Shaping a minibinder against a Cupriavidus Rap1a protein

The surface the binder covered, on a Rap1a immunity protein domain-containing protein from Cupriavidus, consisted of a helix bearing glycines and aromatic residues, a neighbouring loop, and a hydrophobic stretch near the N-terminus. All structures and binding changes here were computed, and none was confirmed by measurement.

The target sequence: MKKALAAAAILFTLHTPAAHAVAIFGNIDCGKWVRTPNNTQKTWLLGYLSGLAQGLSKPGFDPLNKLNSAEQAYLWMDNYCATHPLKSEADGAEELWFELIKAK

The starting 88-residue binder: MLEIIAKALLQLARDAVKNDDIYDEAIEASEYFQKRVTKLVDEIDDDDDDDDDDDKEEKQEELEYVFFIAAQVEPLLAIAKILKEEDN

Here is the predicted structure of the unmutated complex.
Amino acid sequence: MKKALAAAAILFTLHTPAAHAVAIFGNIDCGKWVRTPNNTQKTWLLGYLSGLAQGLSKPGFDPLNKLNSAEQAYLWMDNYCATHPLKSEADGAEELWFELIKAK
Amino acid sequence: MLEIIAKALLQLARDAVKNDDIYDEAIEASEYFQKRVTKLVDEIDDDDDDDDDDDKEEKQEELEYVFFIAAQVEPLLAIAKILKEEDN
């Protein structure tokens, strides 16, 4: 019960603008992702997803296992940023995390 | 050298998720680390054409590695912050 409430609070706060850290080190906006994709920012995406998993995953709950390849994450970010030019790479990574939670 | 600092910071960030007493220490370490990474970036830019390619390639590889670690630290610190605020 207590862990479920904490997980919900984390998910809710991550989705709110007040929780976004404007100075997320290494984060870029979606315009830059679309315009100048490079291996450094692709690696950053995978690192951010890994950090989310390290903080939120537990035995029996590992959404990142539903991701079949790094290329799926890159394609997700391409599609996300193509339709959300004012969002950031961190925003897209968090939305992918929630998408993986919902996937079966 | 910077890789060692990055690994220590990552572990500190993981620990901060589990123990909110060390959150402020983790943030201070992250700020120091970010300054060191920024300095490495500046050194790569200042190492113009007079360095050999092997030396520049080693610095780039170090930068890639620590940047990957930095990316992992950021969500951990965000999670730790949320958890720290919930404990009141």

The binder's third helix made most of the contacts, running from target T40 past G47 and G51 to I10. Its first helix reached target Q54, and its second met target F25. Every swap below was in the binder.

1. Introduced into the starting design, F67Y+Q72M+E74Q+L83E produced a predicted loss in binding. Methionine could not keep binder Q72's hydrogen bond to target Q54, and E83 left target I10, a hydrophobic partner better suited to the old leucine. Y67 and Q74 kept most of their contacts, but no swap could be singled out.

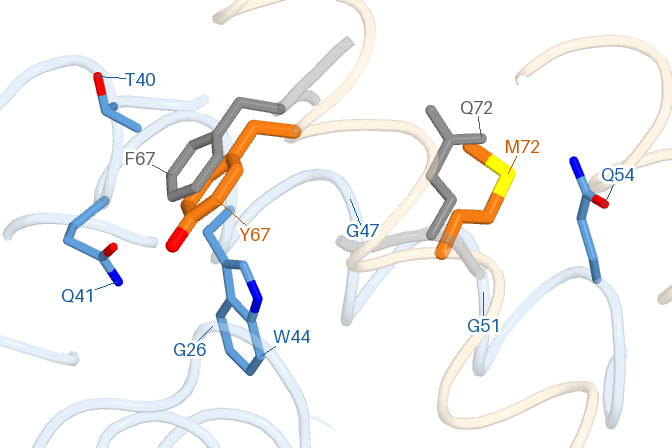
F67Y and Q72M near target T40, W44 and Q54, with old side chains gray, new ones orange and target residues blue. Dashes in these pictures mark polar contacts in a single prediction; some don't hold up in repeat predictions, and the text doesn't count them.

2. The A71P+E86K variant, set against the starting design, was predicted to be a far weaker binder, with no reliable placement on the target. Binder A71 had sat against target W44 and G47. Proline probably distorted the helix at that close approach, whereas binder E86 had only grazed target A9.

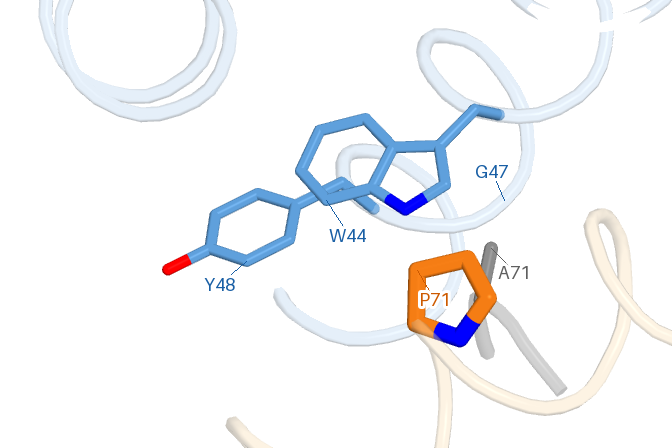
A71P beside target W44, G47 and Y48.

3. When F67Y+A71W was introduced, the modelled complex was much weaker and its arrangement uncertain. Tyrosine added only a hydroxyl near target T40 and W44, but tryptophan put a double ring where a methyl group had faced target G47. Crowding there was the likelier cause.

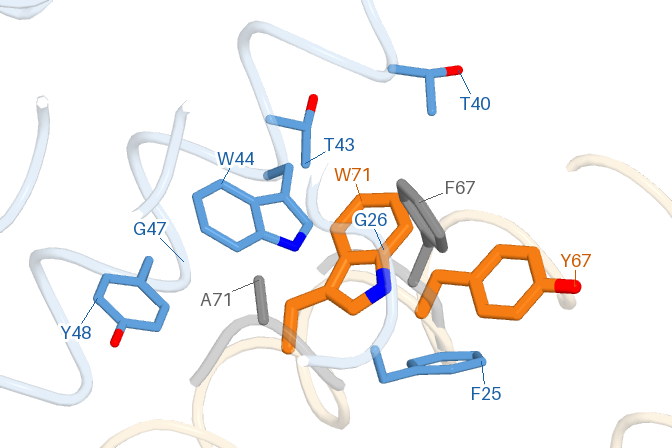
A71W and F67Y near target T40, W44 and G47.

4. What R14H+E64S+F67P+P75L did, basically, was sharply reduce predicted binding. No dependable complex emerged. Binder F67 gave up its ring beside target W44 for a helix-breaking proline, and leucine had to fit where binder P75 had nestled against target Y48, G51 and L52. Either could have spoiled the fit.

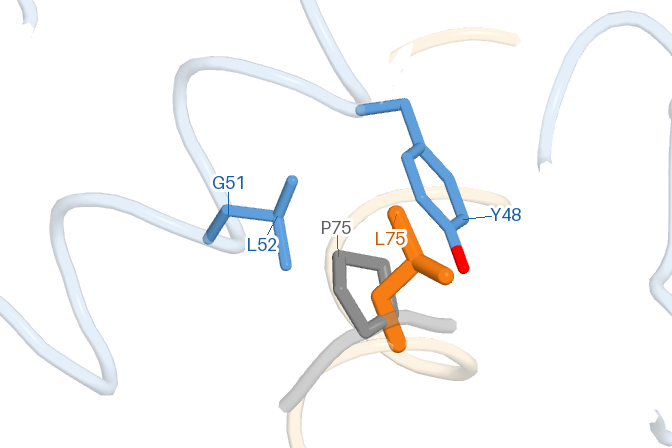
P75L laid onto the earlier design's pose, with target Y48, G51 and L52.

5. Once R14I+F68Y was in the sequence, expected affinity was about unchanged. Y68 kept the phenylalanine's contacts with target T43, L46 and G47, and I14 still touched target Q54. The hydrogen bonds to that glutamine from binder positions 14 and 72 both vanished, suggesting they were dispensable here. The starting design was retained.

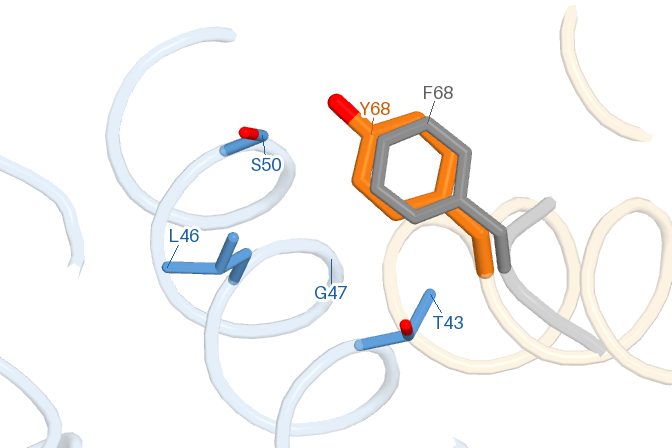
F68Y beside target T43, L46 and G47.

6. Introduced into the starting design, A71G+A78V produced a predicted gain in binding. G71 traded the alanine's contacts for a backbone-to-backbone hydrogen bond with target Y48, while V78 just reached target L14. Binder Q60 and L63 engaged target T40, and binder E64 gained a backbone hydrogen bond with target T43. Removing the methyl may have let the helices settle closer, although glycine was not tested alone. Both swaps were carried forward.

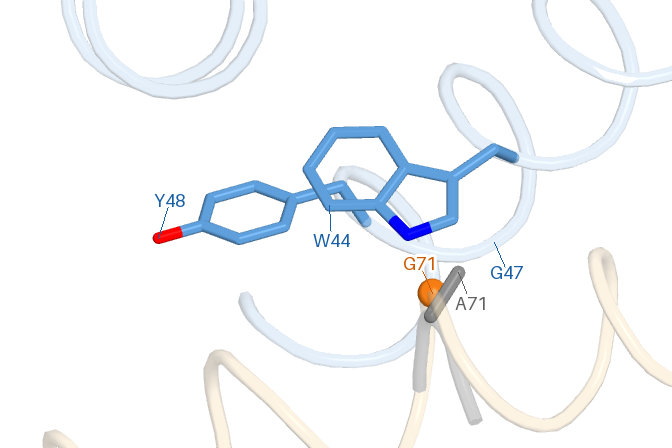
A71G beside target W44, G47 and Y48.

7. The L10E+V17I+Q34H+L83I variant, set against the best design so far, was a weaker binder by prediction. H34 still met target F25, and E10 and I17 only brushed the target. I83 lost the leucine's contact with target I10, so hydrophobicity alone apparently did not ensure reach. Hydrogen bonds to target F25, T43 and Y48 also disappeared.

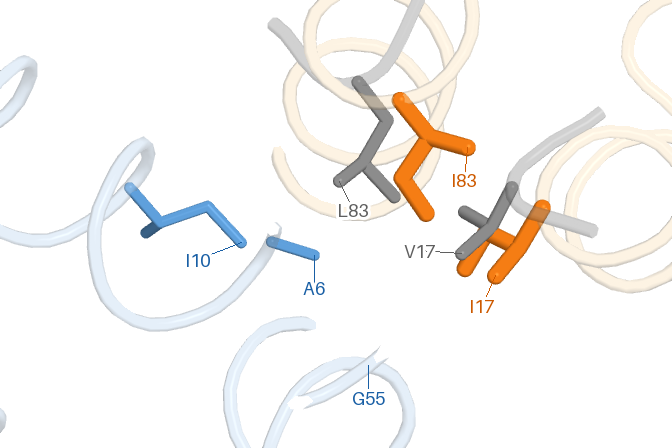
L83I and V17I with target A6, I10 and G55.

8. When E74L+P75A was introduced, the computed complex was weaker. A75 kept the proline's three target neighbours, Y48, G51 and L52. L74 lay against target I24, F25 and Y48, but its nonpolar side chain could not replace the glutamate's hydrogen bond to the F25 backbone. That may have contributed, as may binder I79 slipping off target I10.

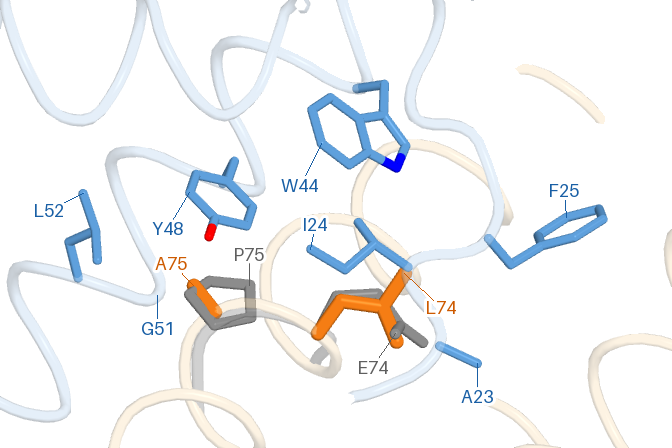
E74L and P75A near target I24, F25, Y48 and G51.

9. What N19D+E74S+P75A+L83P did was reduce predicted binding. The short S74 kept a hydrogen bond to the target F25 backbone but no longer rested against that residue. A75 held its contacts, D19 lay off the interface, and both P83 and binder I79 lost target I10. Thinner hydrophobic coverage was a plausible cause.

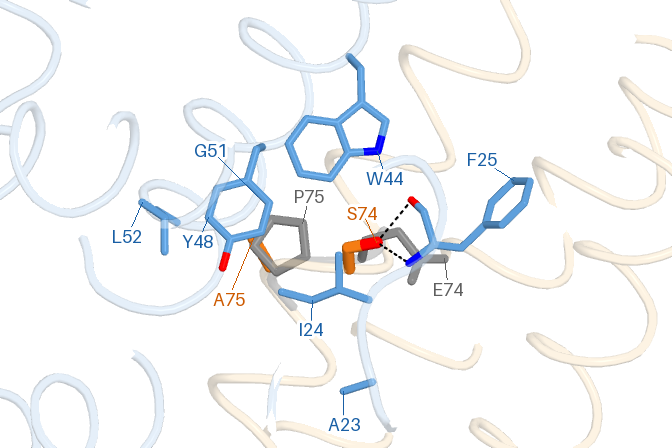
E74S and P75A near target I24, F25, Y48 and G51.

10. With L10R+L63D+A70G+Q72D in the sequence, expected affinity was far lower, and the binder could not be placed convincingly. Binder L63 had covered target T40, A70 had met target F25, and Q72 had spanned target G47 to Q54. Short, charged aspartates and a glycine were probably poor substitutes on those surfaces.

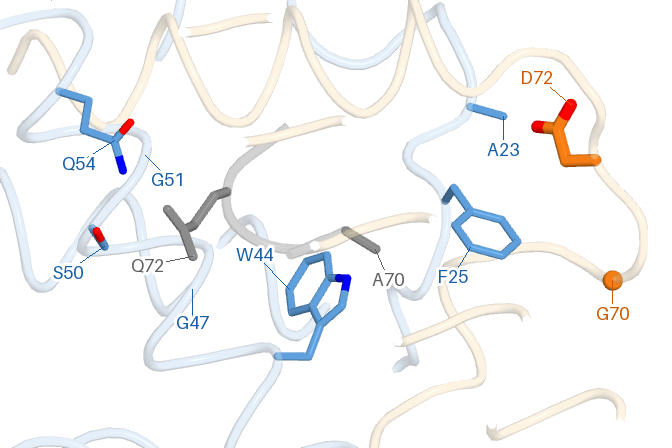
Q72D and A70G laid onto the earlier design's pose, near target F25, G47 and Q54.

11. Introduced into the best design so far, E64L+P75R produced a large predicted loss in binding, leaving no trustworthy structure. Binder E64 had lain beside target N39, T40 and T43. Arginine brought bulk and charge to the snug site over target G51, and, like leucine earlier, probably did not fit.

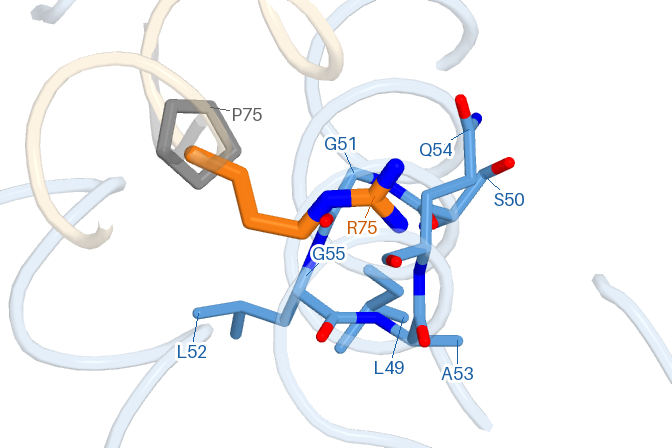
P75R laid onto the earlier design's pose, near target G51, L52 and G55.

12. The R14Q+G71M+Q72E+E74D variant was computed to be a far weaker binder than the best design so far, with its docking unresolved. Methionine put a long side chain where binder G71 had approached the target Y48 backbone. Crowding again seemed likely, though the other swaps also altered residues hydrogen-bonded to target Q54 and F25.

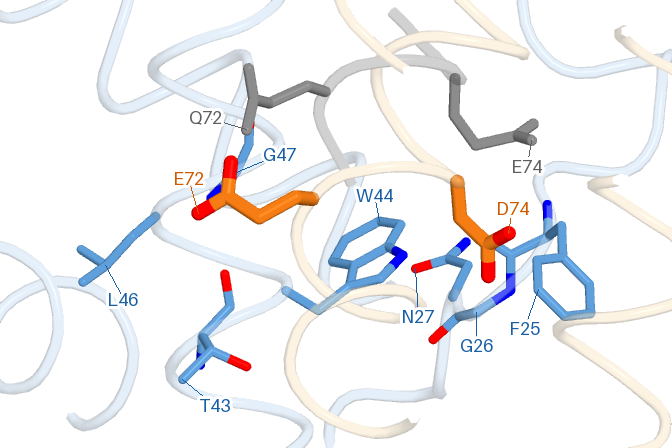
Q72E and E74D laid onto the earlier design's pose, near target F25, W44 and G47.

13. When L63T+E64L was introduced, the predicted complex was weaker. The smaller T63 hardly reached target T40, and binder Q60 lost its hydrogen bond there. L64 still met target N39 and T40 but lacked the bond with T43. This complex remained intact, pointing to P75R as the bigger problem in variant 11.

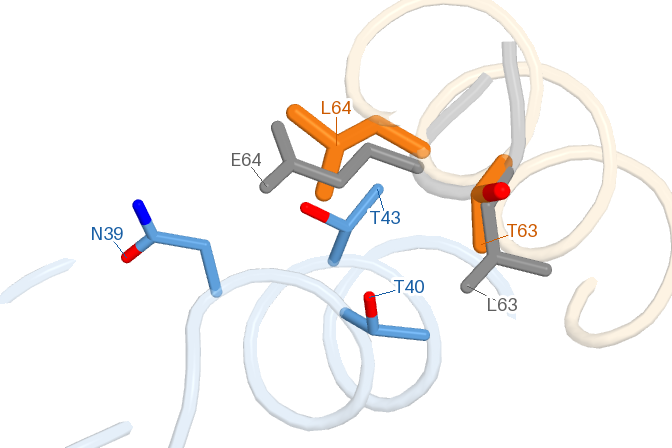
E64L and L63T with target N39, T40 and T43.

14. What L10M+E64L+F68I+G71V did was greatly reduce modelled binding, with no credible arrangement left. Isoleucine removed the ring that had covered target T43, L46 and G47. Branched valine took binder position 71, where every residue larger than alanine had accompanied a steep predicted loss.

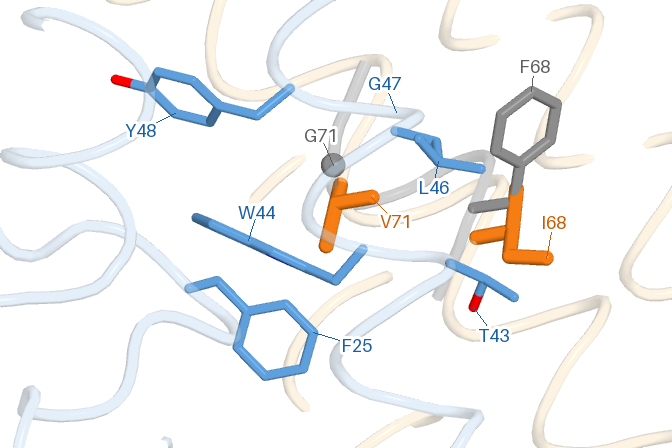
G71V and F68I laid onto the earlier design's pose, near target W44, L46, G47 and Y48.

15. Once E3R+E28A+Q34E+F67Y was in the sequence, predicted affinity was lower. Binder positions 3 and 28 lay off the interface, E34 still met target F25, and Y67 kept target T40 and W44. Only binder E74's hydrogen bond to the target F25 backbone disappeared, so the contacts explained little.

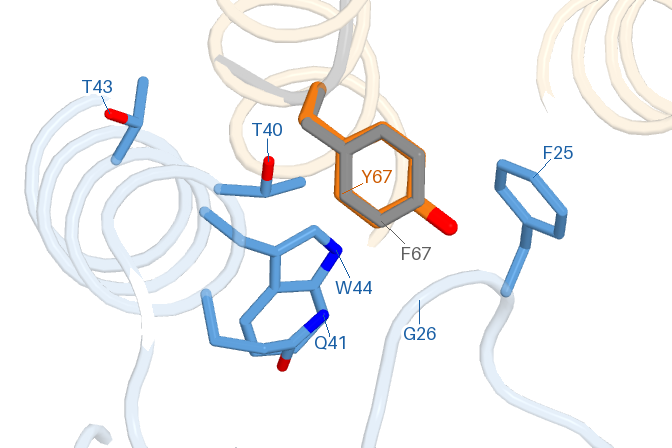
F67Y near target F25, T40 and W44.

16. Introduced into the best design so far, F68N+L76H produced a large predicted loss in binding. N68 hydrogen-bonded to the target T43 backbone but abandoned L46 and G47. H76 bonded to target Q54 but left G51, and binder R14 lost its own bond to that glutamine. New polar bonds apparently could not repay the lost nonpolar cover over the target's glycines.

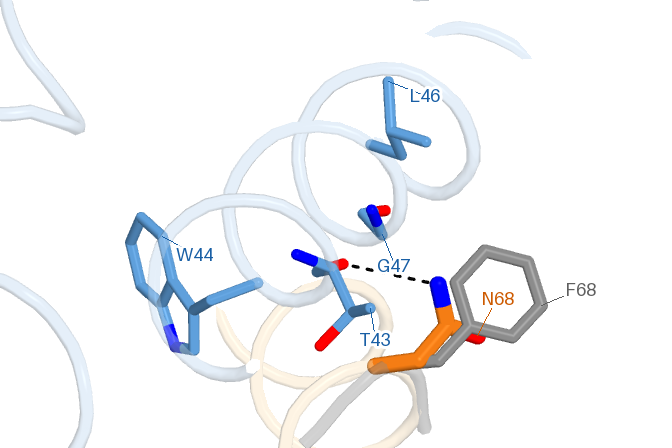
F68N beside target T43, L46 and G47.

17. The M1S+E62L+P75A+L83R variant, set against the best design so far, was predicted to be a stronger binder. S1 and L62 made no lasting target contact, and A75 kept the proline's partners. R83 maintained contact with target I10 and added a hydrogen bond to the target G55 backbone, suiting arginine's long stem and polar tip. Binder G71's bond with target Y48 was lost, so it was evidently not essential. Arginine was a plausible contributor, but was not tested alone. All four swaps were kept.

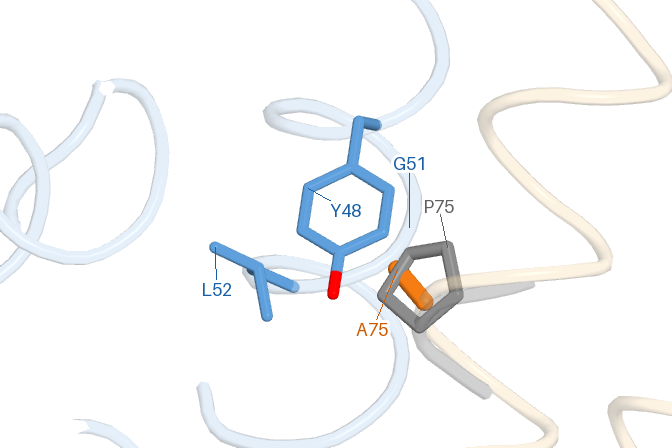
P75A beside target Y48, G51 and L52.

That variant was the best overall. It carried M1S+E62L+A71G+P75A+A78V+L83R, had a confidently modelled interface, and was predicted to bind far better than the start.

The final sequence: SLEIIAKALLQLARDAVKNDDIYDEAIEASEYFQKRVTKLVDEIDDDDDDDDDDDKEEKQELLEYVFFIAGQVEALLVIAKIRKEEDN

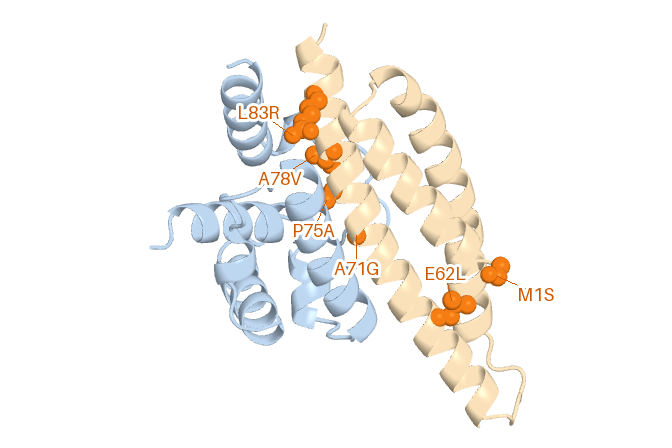
The final complex, with the target pale blue, the binder pale orange and side chains that differ from the start as orange spheres.

For this target, the predictions favored a helix lying close over its G47 and G51, with small binder residues facing them: glycine or alanine at 71, and alanine or proline at 75. Around those, they favored aromatic rings at binder 67 and 68 beside target W44 and L46, and leucine at 63 and 76. Glutamine at binder 72 and glutamate at 74 survived, reaching target Q54 and the I24 and F25 loop. At the far end, binder I79 and I82 supplied hydrophobic contact, while arginine at 83 reached both target I10 and the G55 backbone. The changes to avoid, all inferred from combined swaps, were bulk at binder 71 or 75, proline at 67 or 71, and trading nonpolar cover at 63, 68 or 76 for polar side chains.